# Fitting a nanobody to an M48 family metallopeptidase

A surface that mixes hydrocarbon with charge sets a binder two tasks at once. It must cover the nonpolar side chains closely enough to exclude water, yet avoid burying a charged or polar group without a partner. The site considered here, on an M48 family metallopeptidase from Gammaproteobacteria, is such a surface, assembled from helices, strands and loops.

The target sequence, which may be one domain of the protein: MSGRVADYQSRMEVAPAGVKVQDLGYRWGSCGKGDWLYFHWKTILLPARIAEYVVVHEIAHLHEPHHTPAFWLRVERAMPDYYQRKTWLAEHGIDVEGI

The starting binder, a nanobody (VHH) of 126 residues: QVQLQESGGGLVQAGGSLTLSCAVSGLTDLLILEGWFRQAPGKEREFVAAITVSDGDTYYTDSVKGRFTISRDNAKNTVFLQMNSLKPEDTAVYYCAAQFLVYNPRLRLRILETYWGQGTQVTVSS

In silico complex, binder last:
């Protein structure tokens, strides 16, 4: 009975103070002052699996502000296939930006 | 469960106007962005317009700038697309879209999730 409650306690998500959507120029997301997350309005144009990665990436910055090994371990823990999604975005993101 | 209901489509002569509306219901998550897309037969879906929920910032594809206006009634969670100076090239099925920050239990994190309406036909005759 208690084991399922303990599983939720191991969850690593830190709640952001707020979320905004705006024009972020060349970036798909940002973690700003006061634990605010920002997402480019064009994320609605991304494939769903890629948009998931953008969010996971920015939530990880609430814990790890820099792209250290600890940051990537956190991303991988949440999303084991993150590298494929990251690679897709690097290769195809500019096609979406051209809209 | 989130549901989007479009209305306002129809047949109109070139140069005419239509207003599309989209009511969003079933909300328990954070709605952050709403928009309109369109798809003509045999063509890919294309972006038309978007509006942010928090600030009301608007974005448009180039072919509709100056002719179309997206707006939102915050109290009713309803988004509108005012379409003026319509052209035969605007003929398409118009889809409402709404983007939420939604908890995903598989990932144990919140993600951006987009919901779509069923579409409303707009036909512009010459």
């Amino acid at each position: 009975m208690s084991g399922r409650v303990a599983d939720y306690q191991s969850r690593m998500e830190v709640a952001p103070a707020g979320v905004k959507v705006q024009d972020l120029g060349y970036r798909w997301g940002s973690c700003g002052k006061g634990d605010w997350l920002y997402f480019h309005w064009k994320t609605i144009l991304l494939p769903a699996r890629i948009a998931e990665y953008v969010v996971v990436h920015e939530i990880a910055h609430l814990h790890e502000p820099h792209h250290t090994p600890a940051f990537w371990l956190r991303v991988e823990r949440a999303m084991p296939d993150y590298y494929q999604r990251k690679t897709w975005l690097a290769e195809h993101g500019i096609d979406v930006e051209g809209i | 469960q989130v549901q989007l209901q479009e209305s306002g489509g129809g047949l109109v002569q070139a140069g005419g106007s239509l207003t599309l509306s989209c009511a969003v219901s079933g909300l328990t998550d954070l709605l952050i962005l709403e928009g309109w897309f369109r798809q003509a037969p045999g063509k890919e879906r294309e972006f038309v317009a978007a509006i942010t929920v928090s600030d009301g910032d608007t974005y448009y594809t180039d072919s509709v700038k100056g002719r179309f206006t997206i707006s939102r009634d915050n109290a009713k969670n309803t988004v509108f697309l005012q379409m003026n100076s319509l052209k035969p090239e605007d003929t398409a099925v118009y889809y409402c879209a709404a983007q939420f920050l939604v908890y995903n239990p598989r990932l144990r994190l919140r993600i951006l999730e987009t919901y779509w309406g069923q579409g409303t036909q707009v036909t512009v005759s010459s």

All structures and binding effects below come from computation, not measurement. Residues are numbered sequentially along each chain, without an antibody numbering scheme.

In the starting model, the nanobody's framework residues Phe37 and Phe47 cover a helical patch formed by target Trp41, Ile44 and Leu45. The binding loops CDR1 and CDR2 meet a strand around target Val21, while CDR3 reaches across the helix carrying target Glu52 and Val55. Each mutant is made from, and compared with, the best design so far, called the incumbent. Swaps always refer to the binder.

## CDR1 and CDR3 against strand and helix

The first mutant is p.Ile32Val + p.Ile111Val. Ile32, in CDR1, rests on target Val21, and Ile111, in CDR3, lies against target Glu52. In our computational screen, the pair is predicted to strengthen binding, and the mutant becomes the incumbent. Val32 keeps its contact, Val111 reaches target Val55 as well as Glu52, and binder Leu33 now joins in covering target Val21. Shorter side chains may let the loops settle closer, but this mutant cannot divide the credit between them.

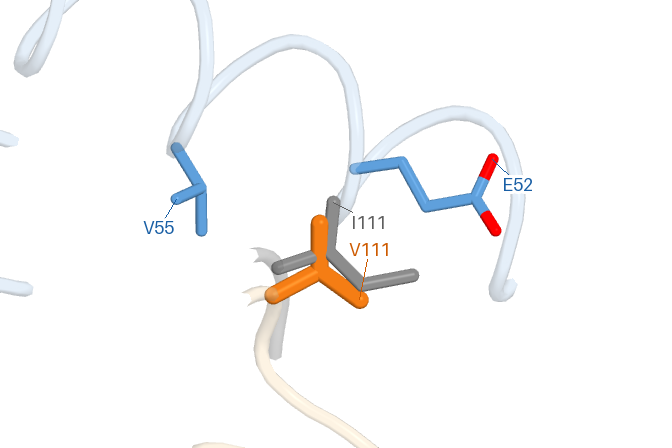
The p.Ile111Val swap beside target Glu52 and Val55, with the old side chain in gray, the new one in orange and target residues in blue. Dashes in these pictures mark polar contacts in a single prediction; the text goes by what most predictions agree on, which may be fewer bonds.

Next comes p.Arg108Gly + p.Leu109Arg + p.Arg110Tyr, in CDR3. In the incumbent, Arg108 grazes target Glu13, Leu109 contacts target Glu13, Val56 and Ile59, and Arg110 brushes target Val55 and Ile59. The variant shows a predicted affinity gain, and all three swaps are carried forward.

Gly108 remains marginal. Arg109 forms a salt bridge with target Glu52 and a hydrogen bond to the backbone of target Ala78, although it also approaches the like charge of target Arg85. Tyr110 lies against target Ala15, Pro16 and Ile59. Elsewhere, binder Arg106 is no longer near target Arg85, Leu33 leaves target Trp41, and Gln99 loses a hydrogen bond to target Thr43. Plausibly, the loop now places its charge beside a partner and a ring over nonpolar surface, though no swap is isolated.

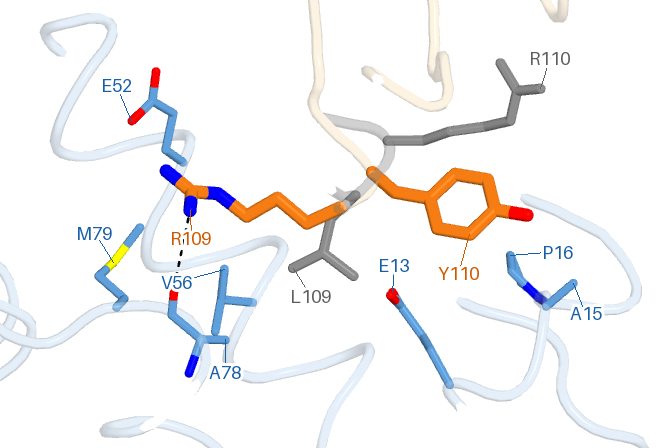
The p.Leu109Arg and p.Arg110Tyr swaps with target Glu13, Ala15, Pro16, Glu52, Val56, Ala78 and Met79.

The swap p.Val111Ile restores the original residue where valine now only skims target Val55. The predicted result for binding is parity with the incumbent, so valine stays. Isoleucine touches target Glu52 and Val55 lightly, and binder Gln99 regains its hydrogen bond. Position 111 seems too peripheral for one methyl group to matter, which hints that the earlier gain owes more to Val32.

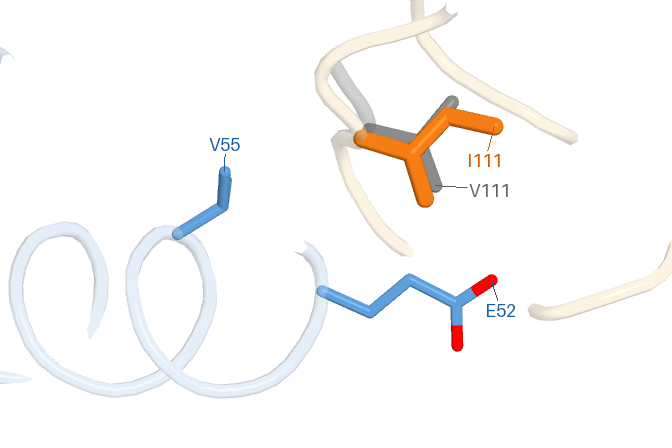
The p.Val111Ile swap beside target Glu52 and Val55.

## The contact with target Ile44

Near the end of CDR3, p.Thr114Asp replaces a threonine that sits against target Ile44. The screen predicts weaker binding, and the swap is dropped. Asp114 makes only glancing contact with that isoleucine, although binder Gln99 bonds to target Thr43 and Leu101 reaches target Val55. A carboxylate is costly to strip of water, and a hydrocarbon neighbor probably offers nothing in return.

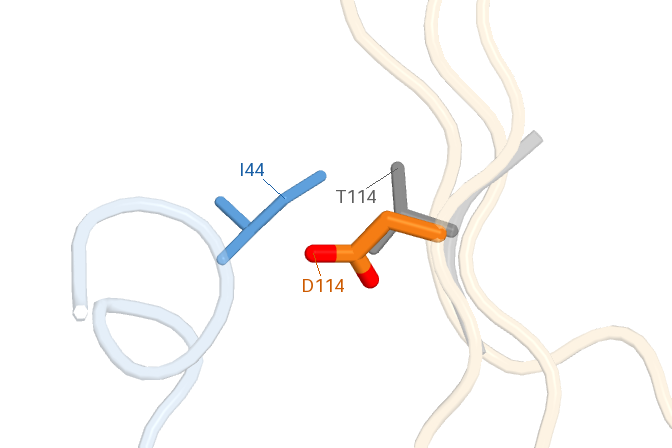
The p.Thr114Asp swap beside target Ile44.

The swap p.Thr114Val alters the same threonine and its contact with target Ile44. This variant gains predicted affinity and becomes the incumbent. Valine keeps the contact and roughly the shape of threonine, with a methyl in place of the hydroxyl. The hydrogen bond from binder Gln99 returns, but it also does so with aspartate here. The likelier explanation is polarity: against this isoleucine, the predictions put nonpolar first, polar second and charged last.

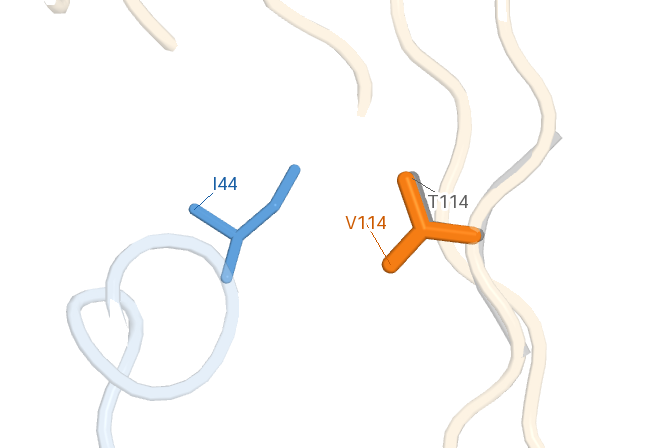
The p.Thr114Val swap beside target Ile44.

## CDR1 and the charged side of the site

In CDR1, p.Glu34Met changes a glutamate with no persistent target contact. Computed binding is level with that of the incumbent, which is retained. Methionine finds no lasting partner either, so the added hydrophobicity apparently has nothing on the target to cover.

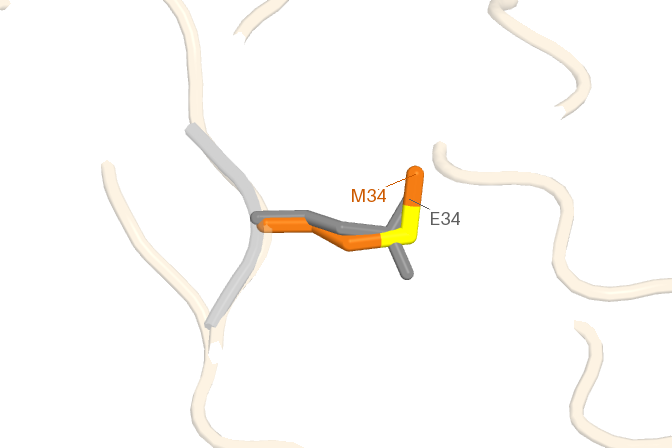
The p.Glu34Met swap, with no target residue close enough to be drawn.

The mutant p.Asp29Ser + p.Leu30Ser + p.Arg109Leu changes two CDR1 residues that stand clear of the target, along with the arginine bonded to target Glu52 and Ala78. It is predicted to weaken binding and is set aside. The serines remain out of contact, while Leu109 leans on target Val56 and Ala78 and can make neither polar bond. The arginine is the likely source of the difference, suggesting that its bonds outweigh any repulsion from target Arg85.

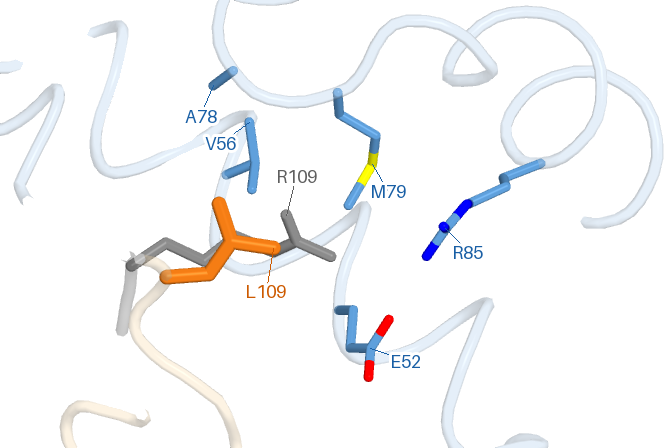
The p.Arg109Leu swap with target Glu52, Val56, Ala78, Met79 and Arg85.

In p.Tyr59Arg + p.Arg109Gln + p.Val111Thr, the same arginine changes together with Tyr59 of CDR2, which lies against target Asp23 and Trp41, and Val111, which brushes target Glu52 and Val55. The variant suffers a large loss of predicted affinity and is discarded.

Arg59 keeps the tyrosine's neighbors and adds a salt bridge to target Asp23. Gln109 contacts target Ile59 but lacks the arginine's bonds, and Thr111 meets target Glu52. Binder Leu33 picks up target Trp41, while Val32 loses target Val19 and Tyr110 loses target Ala15. Blame cannot be apportioned, but a new salt bridge evidently does not guarantee a better prediction.

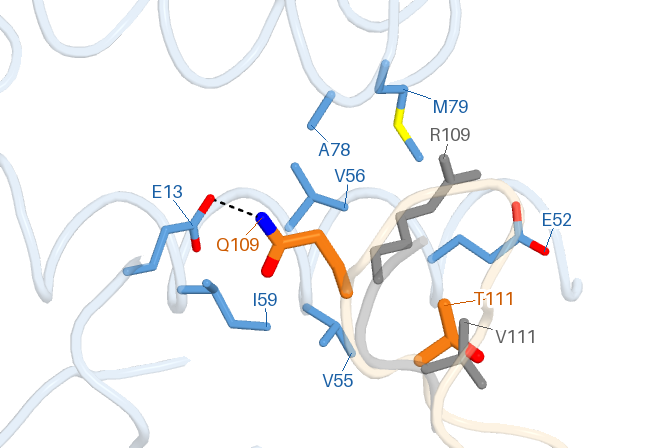
The p.Arg109Gln and p.Val111Thr swaps with target Glu13, Glu52, Val55, Val56, Ile59, Ala78 and Met79.

## CDR3 around target Phe39 and Thr43

At the base of CDR3, p.Gln99Val replaces the glutamine that hydrogen-bonds to target Thr43 and lies against target Ile44. Modelled binding falls far below that of the incumbent, so glutamine stays. Valine still touches the isoleucine but cannot make the bond. Moreover, binder Leu112 loses target Phe39, and Val114 loses target Ile44. Because the hydrogen bond comes and goes in other mutants without such a penalty, glutamine probably also helps position its neighbors.

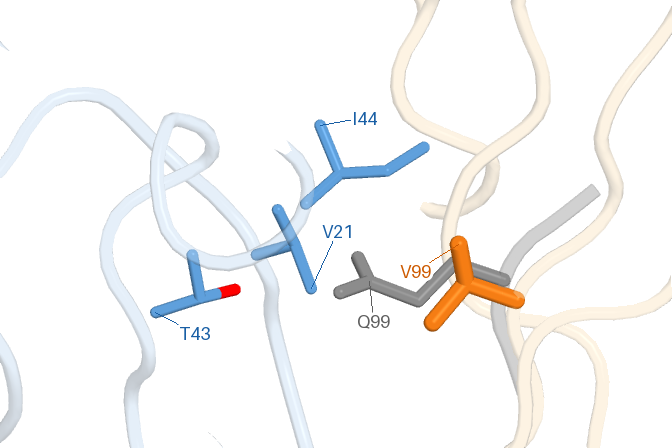
The p.Gln99Val swap with target Val21, Thr43 and Ile44.

Two residues along, p.Leu101Phe replaces a leucine resting on target Val19. The screen predicts stronger binding, and this mutant takes over as incumbent. The ring spans target Pro16, Val19 and Phe39. Binder Tyr103 gains contact with target Glu13, while Val32 gives up target Val19. The broader side chain appears to fill a nonpolar space that leucine only partly covers.

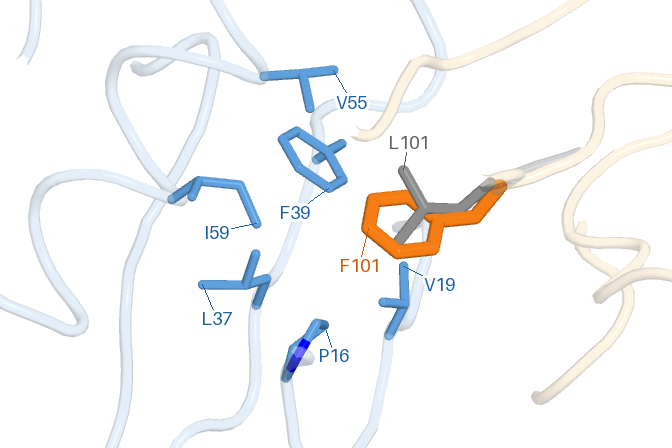
The p.Leu101Phe swap with target Pro16, Val19, Leu37, Phe39, Val55 and Ile59.

The mutant p.Asp29Ser + p.Leu30Ser + p.Val111Ile revisits the two noncontacting CDR1 residues and the valine that grazes target Glu52 and Val55. Predicted affinity is about equal, and none of the swaps is kept. The serines make no lasting contact, and isoleucine touches the same residues just as lightly. This supports the inference that p.Arg109Leu causes the loss seen when it accompanies these serines.

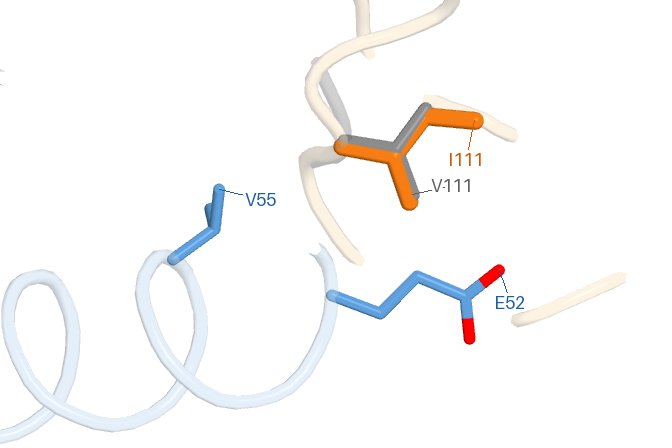
The p.Val111Ile swap, as modelled in this mutant, beside target Glu52 and Val55.

With p.Val111Ala, the valine at the edge of target Glu52 and Val55 is shortened. The computed result is parity, leaving the incumbent in place. Alanine retains only a faint contact with target Val55. Since alanine, valine and isoleucine fare alike, this side chain probably contributes little.

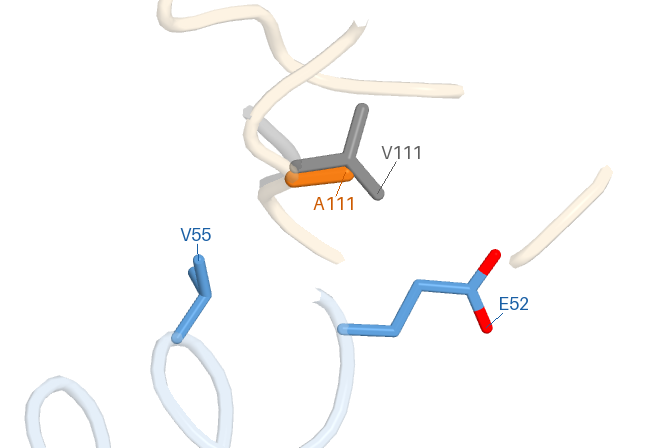
The p.Val111Ala swap beside target Glu52 and Val55.

The mutant p.Tyr59Asn + p.Gln99Phe + p.Tyr110Ile spans CDR2 and CDR3. Tyr59 contacts target Asp23 and Trp41 and bonds to the former's backbone, Gln99 engages target Thr43 and Ile44, and Tyr110 covers target Glu13, Ala15, Pro16 and Ile59. The combination is predicted to weaken binding greatly and is not kept.

The nanobody shifts on the target. Asn59 hydrogen-bonds to target Trp41 but leaves Asp23, Phe99 keeps target Ile44 without bonding to Thr43, and Ile110 reaches only target Val55 and Ile59. Binder Phe101 trades target Pro16 for Val55, Tyr103 loses target Glu13, and Leu112 loses target Phe39. The result fits a need for glutamine at 99, but either tyrosine could also matter.

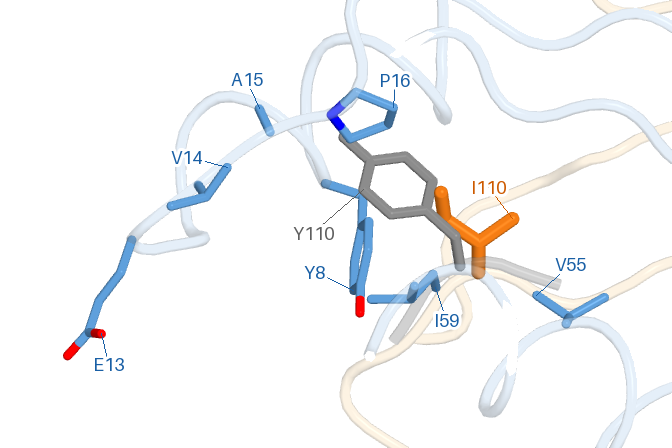
The p.Tyr110Ile swap with target Tyr8, Glu13, Val14, Ala15, Pro16, Val55 and Ile59.

## The leucines of CDR3

The swap p.Leu112Glu replaces a leucine nestled among target Phe39, Thr43 and Val55. The variant loses predicted affinity and is dropped. Glutamate makes only loose contacts with target Thr43, Ile44, Ala51 and Val55. Binder Phe101 again trades target Pro16 for Val55, and Tyr103 leaves target Glu13. This largely nonpolar pocket presumably cannot compensate a charge.

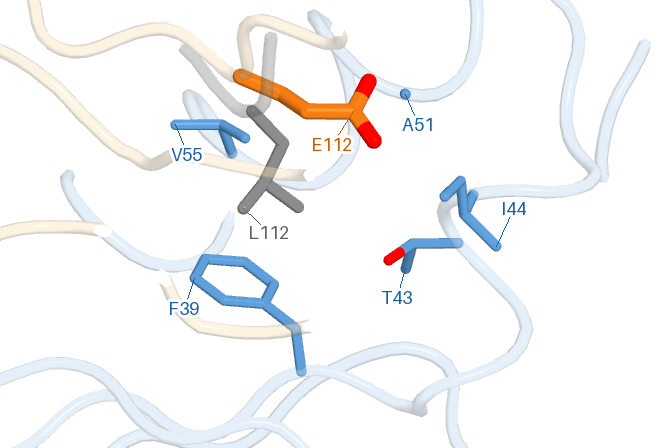
The p.Leu112Glu swap with target Phe39, Thr43, Ile44, Ala51 and Val55.

In p.Leu107Val, the leucine replaced makes a passing contact with target Glu52. Modelled binding is about the same as the incumbent's, so leucine stays. Valine has no persistent contact, and binder Tyr103 loses target Glu13, suggesting that neither interaction carries much weight.

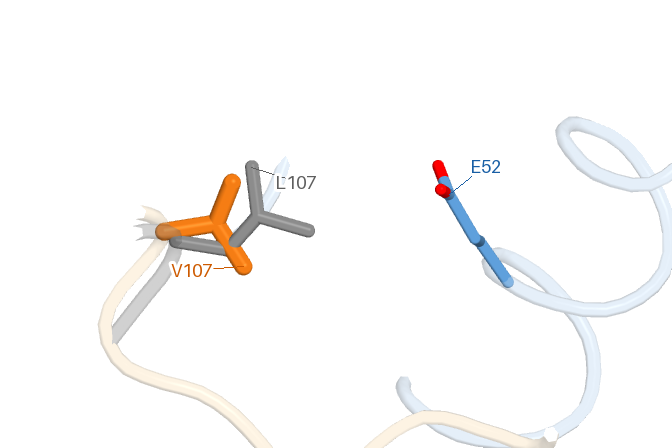
The p.Leu107Val swap beside target Glu52.

The swap p.Leu112Gly removes the side chain lying among target Phe39, Thr43 and Val55. The screen predicts much weaker binding, and the incumbent stands. Glycine scarcely reaches target Val55. Binder Phe101 gains contact with that valine, but Gln99 loses its hydrogen bond and Tyr103 leaves target Glu13. An empty pocket and a more flexible backbone may explain why glycine fares even worse than glutamate, which at least supplies some bulk.

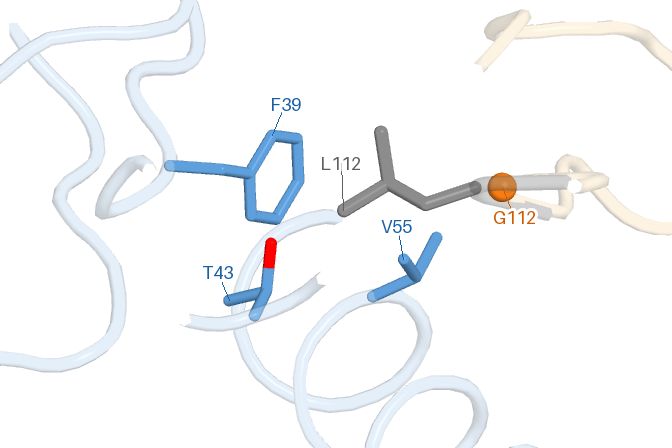
The p.Leu112Gly swap with target Phe39, Thr43 and Val55.

## The assembled interface

The best design overall is p.Ile32Val + p.Leu101Phe + p.Arg108Gly + p.Leu109Arg + p.Arg110Tyr + p.Ile111Val + p.Thr114Val. It is predicted to bind far better than the starting nanobody, and its interface is modelled with confidence.

Its sequence: QVQLQESGGGLVQAGGSLTLSCAVSGLTDLLVLEGWFRQAPGKEREFVAAITVSDGDTYYTDSVKGRFTISRDNAKNTVFLQMNSLKPEDTAVYYCAAQFFVYNPRLGRYVLEVYWGQGTQVTVSS

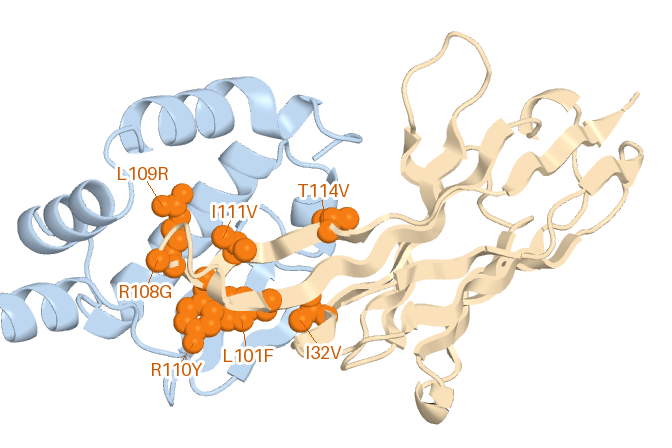
The whole final complex, with the target in pale blue, the binder in pale orange and side chains that differ from the start as orange spheres.

## What this target wants

The predictions favor a close-fitting nonpolar center supplied by CDR3: an aromatic ring at binder position 101 over target Pro16, Val19 and Phe39, leucine at 112 among target Phe39, Thr43 and Val55, and valine at 114 against target Ile44. They favor polar groups where partners are available, with glutamine at 99 facing target Thr43 and arginine at 109 reaching target Glu52 and the Ala78 backbone.

Binder Val32 on target Val21, Tyr59 beside target Asp23 and Trp41, and Tyr110 over target Ala15, Pro16 and Ile59 also look worth keeping, though each is changed only alongside other swaps. Framework Phe37 and Phe47 cover the helical patch but are untested. Binder positions 29, 30, 34, 107 and 111 appear tolerant, with little to gain from the residues tried.

The predictions disfavor a negative charge at 112 or 114, an empty pocket at 112, and hydrophobic replacements that give up the polar bonds at 99 or 109.